Interviewer: What is the target?

Designer: A deaminase from Moraxella atlantae, possibly just one domain of it.

Interviewer: Here is the target's sequence: MNFMQYAYEVSKQSTCLKRRVGCVVVKDNIVISIGFNHGYDEVCHCDMNNKNPHVLHAEEMALKDIDSADSIYVTYKPCDKCMLIIQSKGIKNVYYK

And the starting minibinder: MIKLSSLLKRAKKMSEETLKLFFRIMFGNLSEKDLERIIKAVKAKKGSKRRLRLRGKTPDGEEIVYELNVDNSDDDDDSELYVYKIKKK

Modelled complex:
Amino acid sequence: MNFMQYAYEVSKQSTCLKRRVGCVVVKDNIVISIGFNHGYDEVCHCDMNNKNPHVLHAEEMALKDIDSADSIYVTYKPCDKCMLIIQSKGIKNVYYK
Amino acid sequence: MIKLSSLLKRAKKMSEETLKLFFRIMFGNLSEKDLERIIKAVKAKKGSKRRLRLRGKTPDGEEIVYELNVDNSDDDDDSELYVYKIKKK
């Protein structure tokens, strides 16, 4: 799948140690935004023991300033907060692995 | 036609490497020269307008021509980026 493969390429931009997540947002068969998880420092810790709210999710980056889109492809299952954001943009097709 | 006004503001804050990845994904297989032309247009001075025609590929691998219009307004909220597909000529 070309869009999911693109999401994996985007994930390589992530500096997170535990899990690198990439995301592409699609409208009219064109990628209109990308995102990857990152922190404000060189290293971000994305696990249950990290209660630091400074980690930005791939979906949050990709959906910032997006009004609407058709689909989103994410290399890892979105959390509940990100699912709400996705729904708020009217995105009907959510793909993840 | 896709209007990406907020993207231009955000693109100006992205690293060159991230921007090249984004446009390579958006338009398909672009040359490095085309990517550099896009980067130059996106980061151009206030008041500039650029129109680029780019030979890209659909996700299915078919050749397509995109037109990218970059309008760098004095006000970031008024700056606009338009992308639309046109047939190969």

Where do they meet?

Designer: Around a largely hydrophobic target strand, I30 to I34, with helical F3, Y6, V10 and Q13 and the loop around D65. The binder brings two helices, its first and fourth strands, and nearby loops. All structures and binding effects here are predictions and may be mistaken.

Interviewer: What happens with F22I and M26I in the binder's second helix, plus K85R in its fourth strand?

Designer: Predicted affinity falls sharply. The F22 ring lies across target I32, S33 and I34, whereas isoleucine reaches only I34, as does the new I26. R85 lacks lysine's hydrogen bond to the target's D28 backbone, and the binder shifts. Thinner cover of the strand may matter, but the swaps can't be separated.

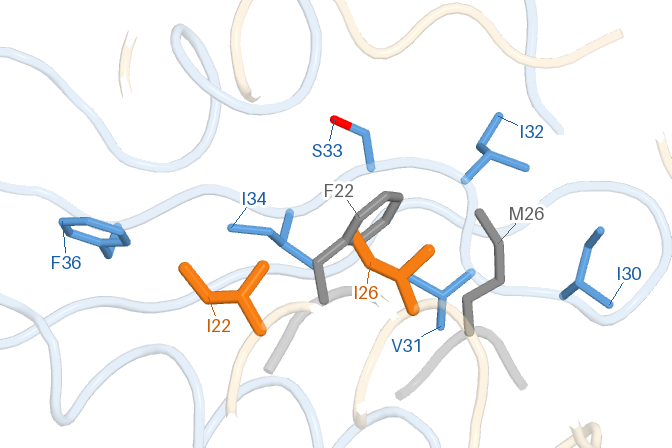
F22I and M26I near target I30 to I34 and F36, with old side chains gray, new ones orange and target residues blue. Dashes in these pictures mark polar contacts in a single prediction; only those that persist from model to model count as bonds in the text.

Interviewer: And L7E in the first helix, with F22L and K85F?

Designer: The combination is predicted to be severely damaging, with no reliable docking. It puts a charge where L7 grazes target I32, removes the ring at 22 and gives up the hydrogen-bonding amine of K85. Any of these could contribute.

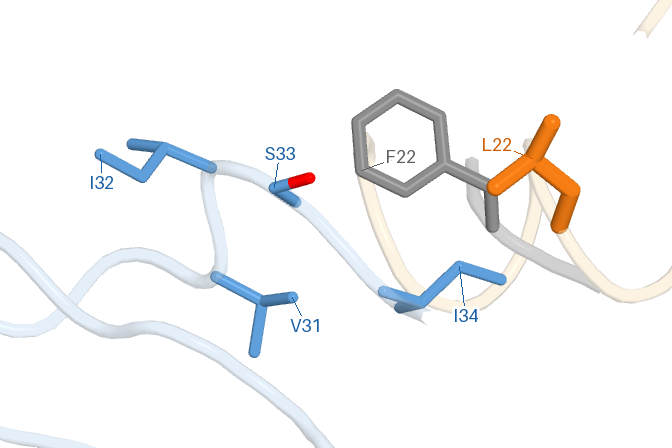
F22L beside target V31 to I34.

Interviewer: What about I25L alone, in the second helix?

Designer: The modelled interaction gets stronger, and this variant becomes the current lead. Both side chains rest against target Y6 and V31, but binder F22 now reaches V31 too. Leucine branches farther from the backbone and generally suits helices better, so I infer a more comfortable fit on the same hydrophobic patch.

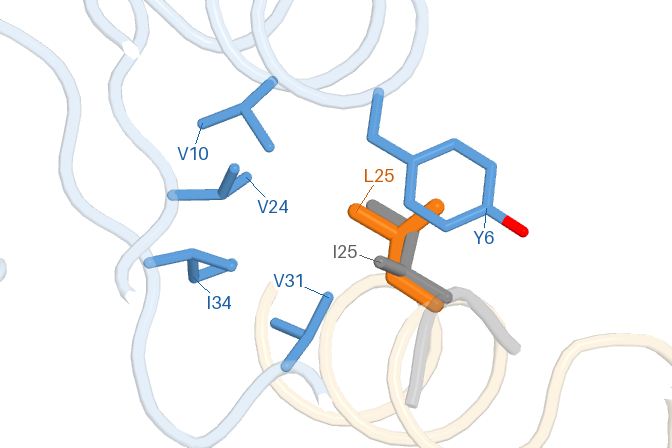
I25L among target Y6, V10, V24, V31 and I34.

Interviewer: How do S6H, R10W and L21M fare?

Designer: They are expected to reduce affinity greatly. From the first helix, R10 hydrogen-bonds to target S33 and the backbone of M61 and K64. Tryptophan instead lies against target F36, H38 and M61. Loop residue 6 moves from target D65 to M61, and residue 21 leaves target V10 and Q13 for E9. The binder shifts, and its new packing apparently can't repay what is lost.

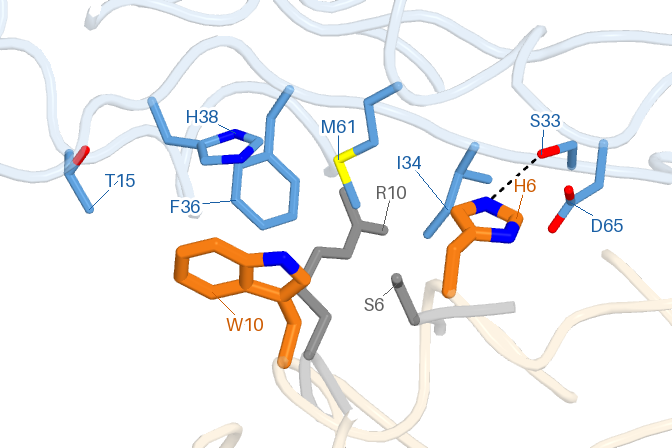
R10W and S6H near target S33, F36, H38, M61 and D65, with the old binder laid onto the new pose.

Interviewer: Suppose S6H comes with E17M, F22M and M26Q in the second helix?

Designer: Predicted affinity drops far below the current lead's. H6 finds no stable partner, M17 only brushes target Q13, and M22 loses the ring's contact with target I32. Q26 gains a hydrogen bond to the target's V31 backbone, but the binder shifts and its P59 leaves target F3. An added hydrogen bond needn't improve a whole interface.

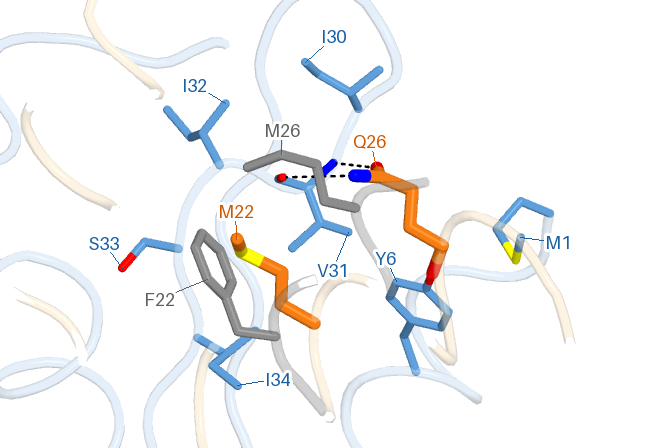
F22M and M26Q near target M1, Y6 and I30 to I34.

Interviewer: What do T18D, P59V and K85W do?

Designer: They are predicted to be very damaging, and no convincing complex forms. Aspartate brings charge to a second-helix position close to target I34 and F36. Valine replaces the loop proline resting on target F3, and tryptophan replaces the lysine bonded to the target's D28 backbone. The culprit is unclear.

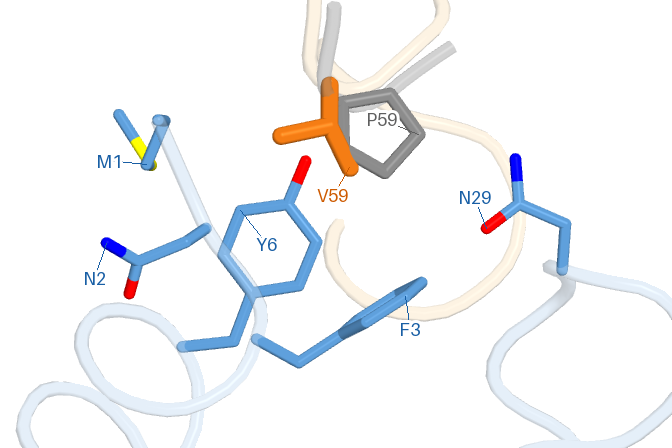
P59V near target M1, N2, F3, Y6 and N29, with the variant laid onto the earlier design's pose.

Interviewer: Take I2L in the first strand, with L7S, F22Y and G28A.

Designer: The modelled interaction gets much weaker, leaving no dependable pose. Before the swaps, I2 touches target D28, I30 and I32, L7 skims I32, and loop residue G28 has no steady partner. Tyrosine keeps the ring at 22 but adds a hydroxyl, which may be awkward to bury against the target strand. This variant doesn't isolate that effect.

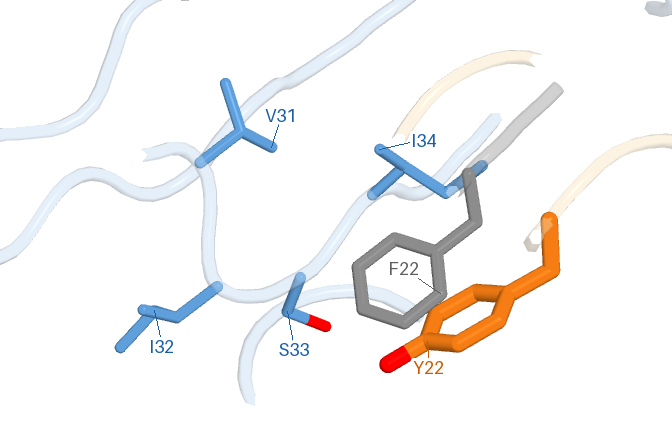
F22Y alongside target V31 to I34.

Interviewer: How about K9R, P59M, V65I and V70I?

Designer: That set is predicted to be advantageous, and all four swaps enter the current lead. In the first helix, R9 forms a salt bridge with target D65, where lysine had no steady contact. Proline at 59 touched only target F3, while the longer, flexible methionine spreads over M1, N2, F3 and Y6. Binder S5 also gains a hydrogen bond to target D67. The third-strand isoleucines make no lasting target contact. R9 and M59 are plausible contributors, though neither is tested alone.

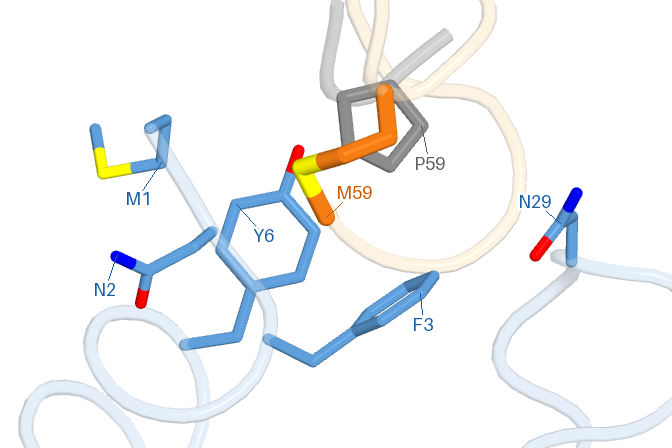
P59M with target M1, N2, F3, Y6 and N29.

Interviewer: What follows from S6G, R10Y and L25A?

Designer: Predicted affinity falls steeply, and the binder has no credible placement. Glycine removes the side chain touching target D65. Tyrosine is unlikely to reproduce arginine's hydrogen bonds to target S33 and the I32 backbone, and alanine is probably too short to cover target Y6 and V31.

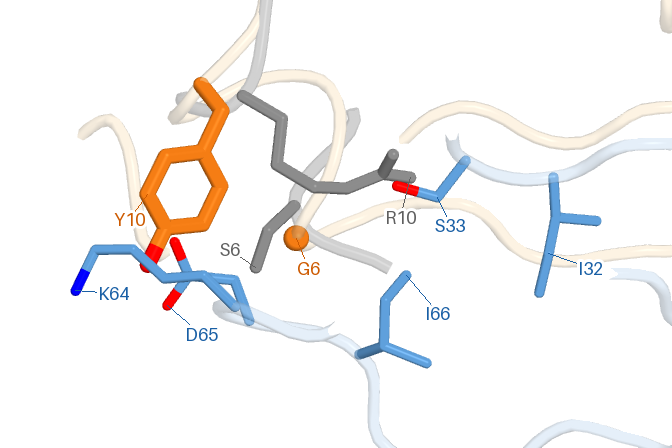
R10Y and S6G near target I32, S33 and K64 to I66, with the variant laid onto the earlier design's pose.

Interviewer: And K13G, M14F, E17A and F22D, running from the first helix into the second?

Designer: These are expected to reduce affinity heavily, with no trustworthy pose. Removing K13 could relieve repulsion from target K64, but glycine tends to destabilize helices. F14 adds bulk near target I34 and M61, and A17 shortens the side chain touching target Q13. I most suspect D22, which offers a charge to a largely hydrophobic surface.

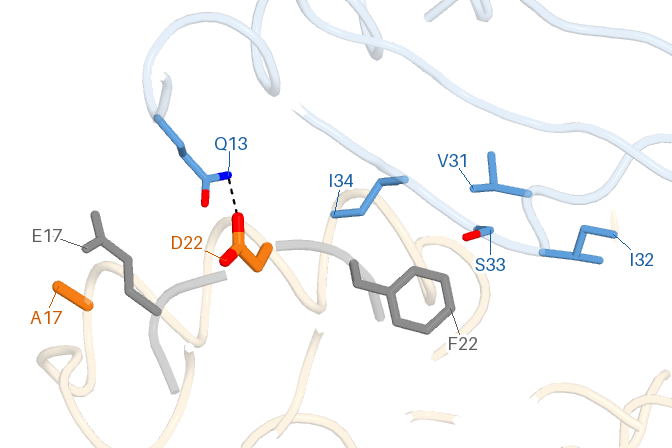
F22D and E17A near target Q13 and V31 to I34.

Interviewer: What if I2L is paired with T58N and K89Q?

Designer: Predicted affinity rises, and the current lead takes all three. Residue 2 keeps target I30 and trades D28 for K27. Neither position 58 in the second strand nor 89 at the tail contacts the target steadily, before or after, so the contacts don't clearly explain the gain. Evidently leucine at 2 can work, despite the earlier variant that contained it.

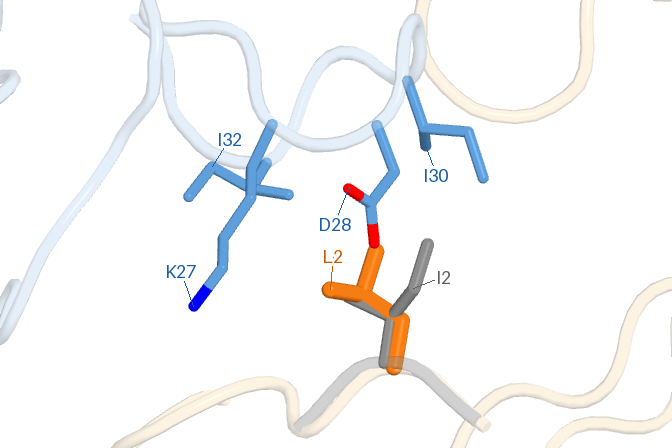
I2L beside target K27, D28, I30 and I32.

Interviewer: Where do L2M, M59S and V83S leave things?

Designer: The modelled interaction gets far weaker. S59 makes a backbone hydrogen bond with target M1 and keeps F3, but loses N2 and Y6. M2 exchanges target K27 for I32. In the fourth strand, S83 gives up valine's light touch on target I30, and binder L81 loses I30 too. Reduced hydrophobic cover is a reasonable explanation.

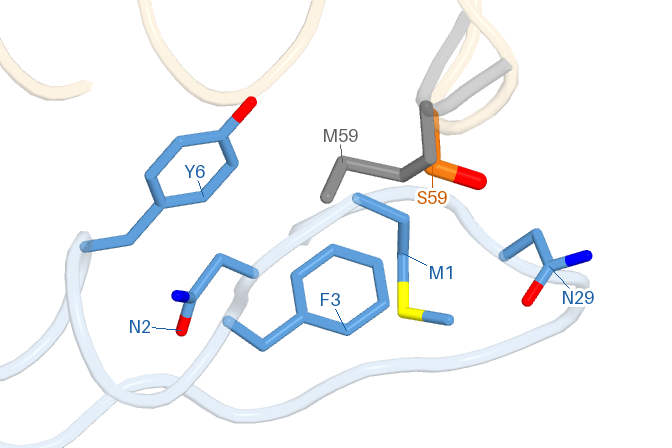
M59S near target M1, N2, F3, Y6 and N29.

Interviewer: What of F22R, L25E and M26E?

Designer: They are predicted to be highly damaging, and no firm binding mode emerges. The original side chains face target Y6 and the strand from I30 to I34. Burying charges there means stripping away their water with little compensation, which probably explains the result.

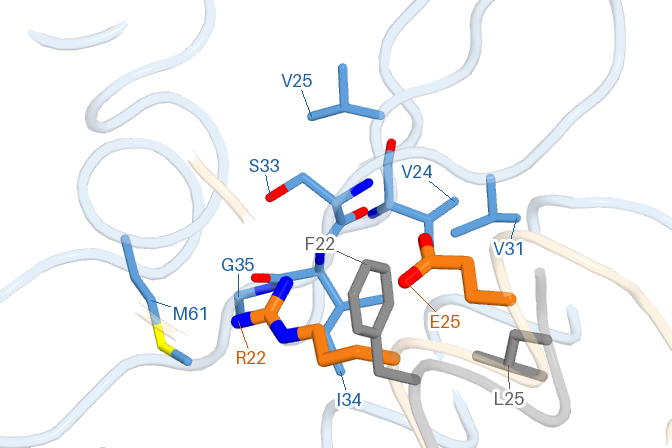
L25E and F22R near target V24, V25, V31, S33, I34, G35 and M61, with the variant laid onto the earlier design's pose.

Interviewer: And E17H by itself?

Designer: It is predicted to be tolerated, with essentially no change. Glutamate rests against target Q13, while histidine hydrogen-bonds to it. A new bond may merely replace one to water, which could explain the even trade. The current lead keeps E17.

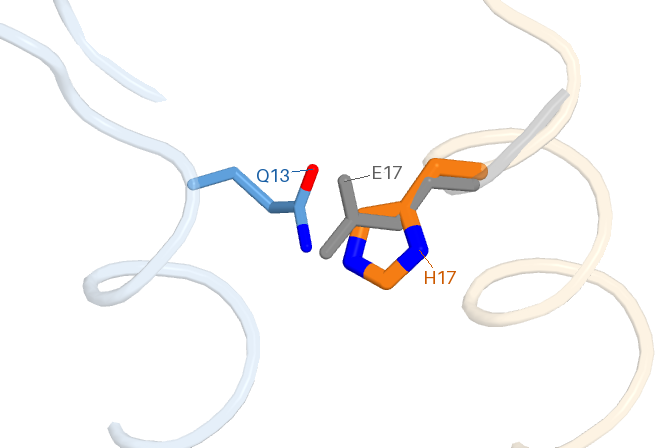
E17H next to target Q13.

Interviewer: How do L4V, R9K, L25V and M59R compare?

Designer: Predicted affinity falls a long way. The shorter V4, in the first strand, only grazes target I32, and R59 keeps just target F3. K9 has no steady partner, although R9 itself only brushes target D65 in the current lead. V25 still meets target Y6 and V31, but branches near the backbone as isoleucine did. Binder S5 and R10 also lose hydrogen bonds to target D67 and the I32 backbone. Several modest losses may be adding up.

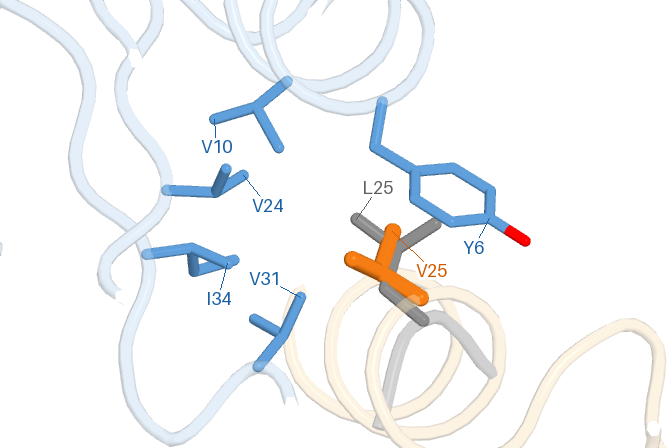
L25V among target Y6, V10, V24, V31 and I34.

Interviewer: What about R10Y, L21R, F22N and L81E?

Designer: They are expected to reduce affinity drastically, and the binder finds no reliable position. Arginine's hydrogen-bonding group goes, while charged or polar side chains replace those covering target V10, I30 and V31 to I34. Each is a plausible liability.

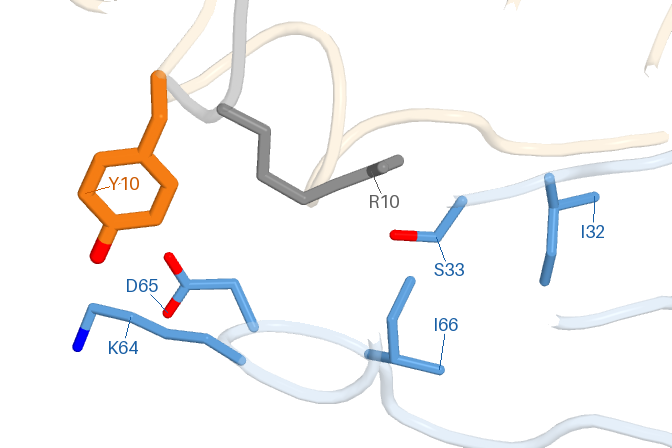
R10Y near target I32, S33 and K64 to I66, with the variant laid onto the earlier design's pose.

Interviewer: Which design comes out best overall?

Designer: The one carrying I2L, K9R, I25L, T58N, P59M, V65I, V70I and K89Q. It is predicted to bind far more strongly than the start, with a confidently modelled interface.

Its sequence is: MLKLSSLLRRAKKMSEETLKLFFRLMFGNLSEKDLERIIKAVKAKKGSKRRLRLRGKNMDGEEIIYELNIDNSDDDDDSELYVYKIKKQ

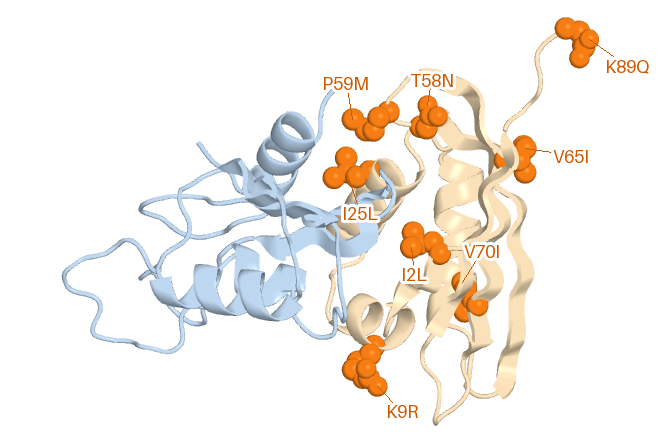
The whole final complex, with the target pale blue, the binder pale orange and side chains that differ from the start as orange spheres.

Interviewer: So what does this target want from a binder?

Designer: The predictions favor hydrophobic cover of its strand: binder F22 across target V31 to I34, with binder L2 and L81 on I30 and L4 on I32. They favor leucine at 25 against target Y6 and V31, the only gain traced to a single swap. Binder L21 covers target V10, and a long, nonpolar methionine at 59 reaches target F3 and Y6.

Polar contacts complete the interface. Binder R10 bonds to target S33 and the I32 backbone, S5 to D67 and T18 to Q13, while the small S6 sits against D65. Position 17 accepts glutamate or histidine.

The predictions argue against charging or shrinking the hydrophobic side chains, putting aromatics at 10, or replacing F22 even conservatively. Those warnings come from combined swaps, so they describe the surface more surely than any single position.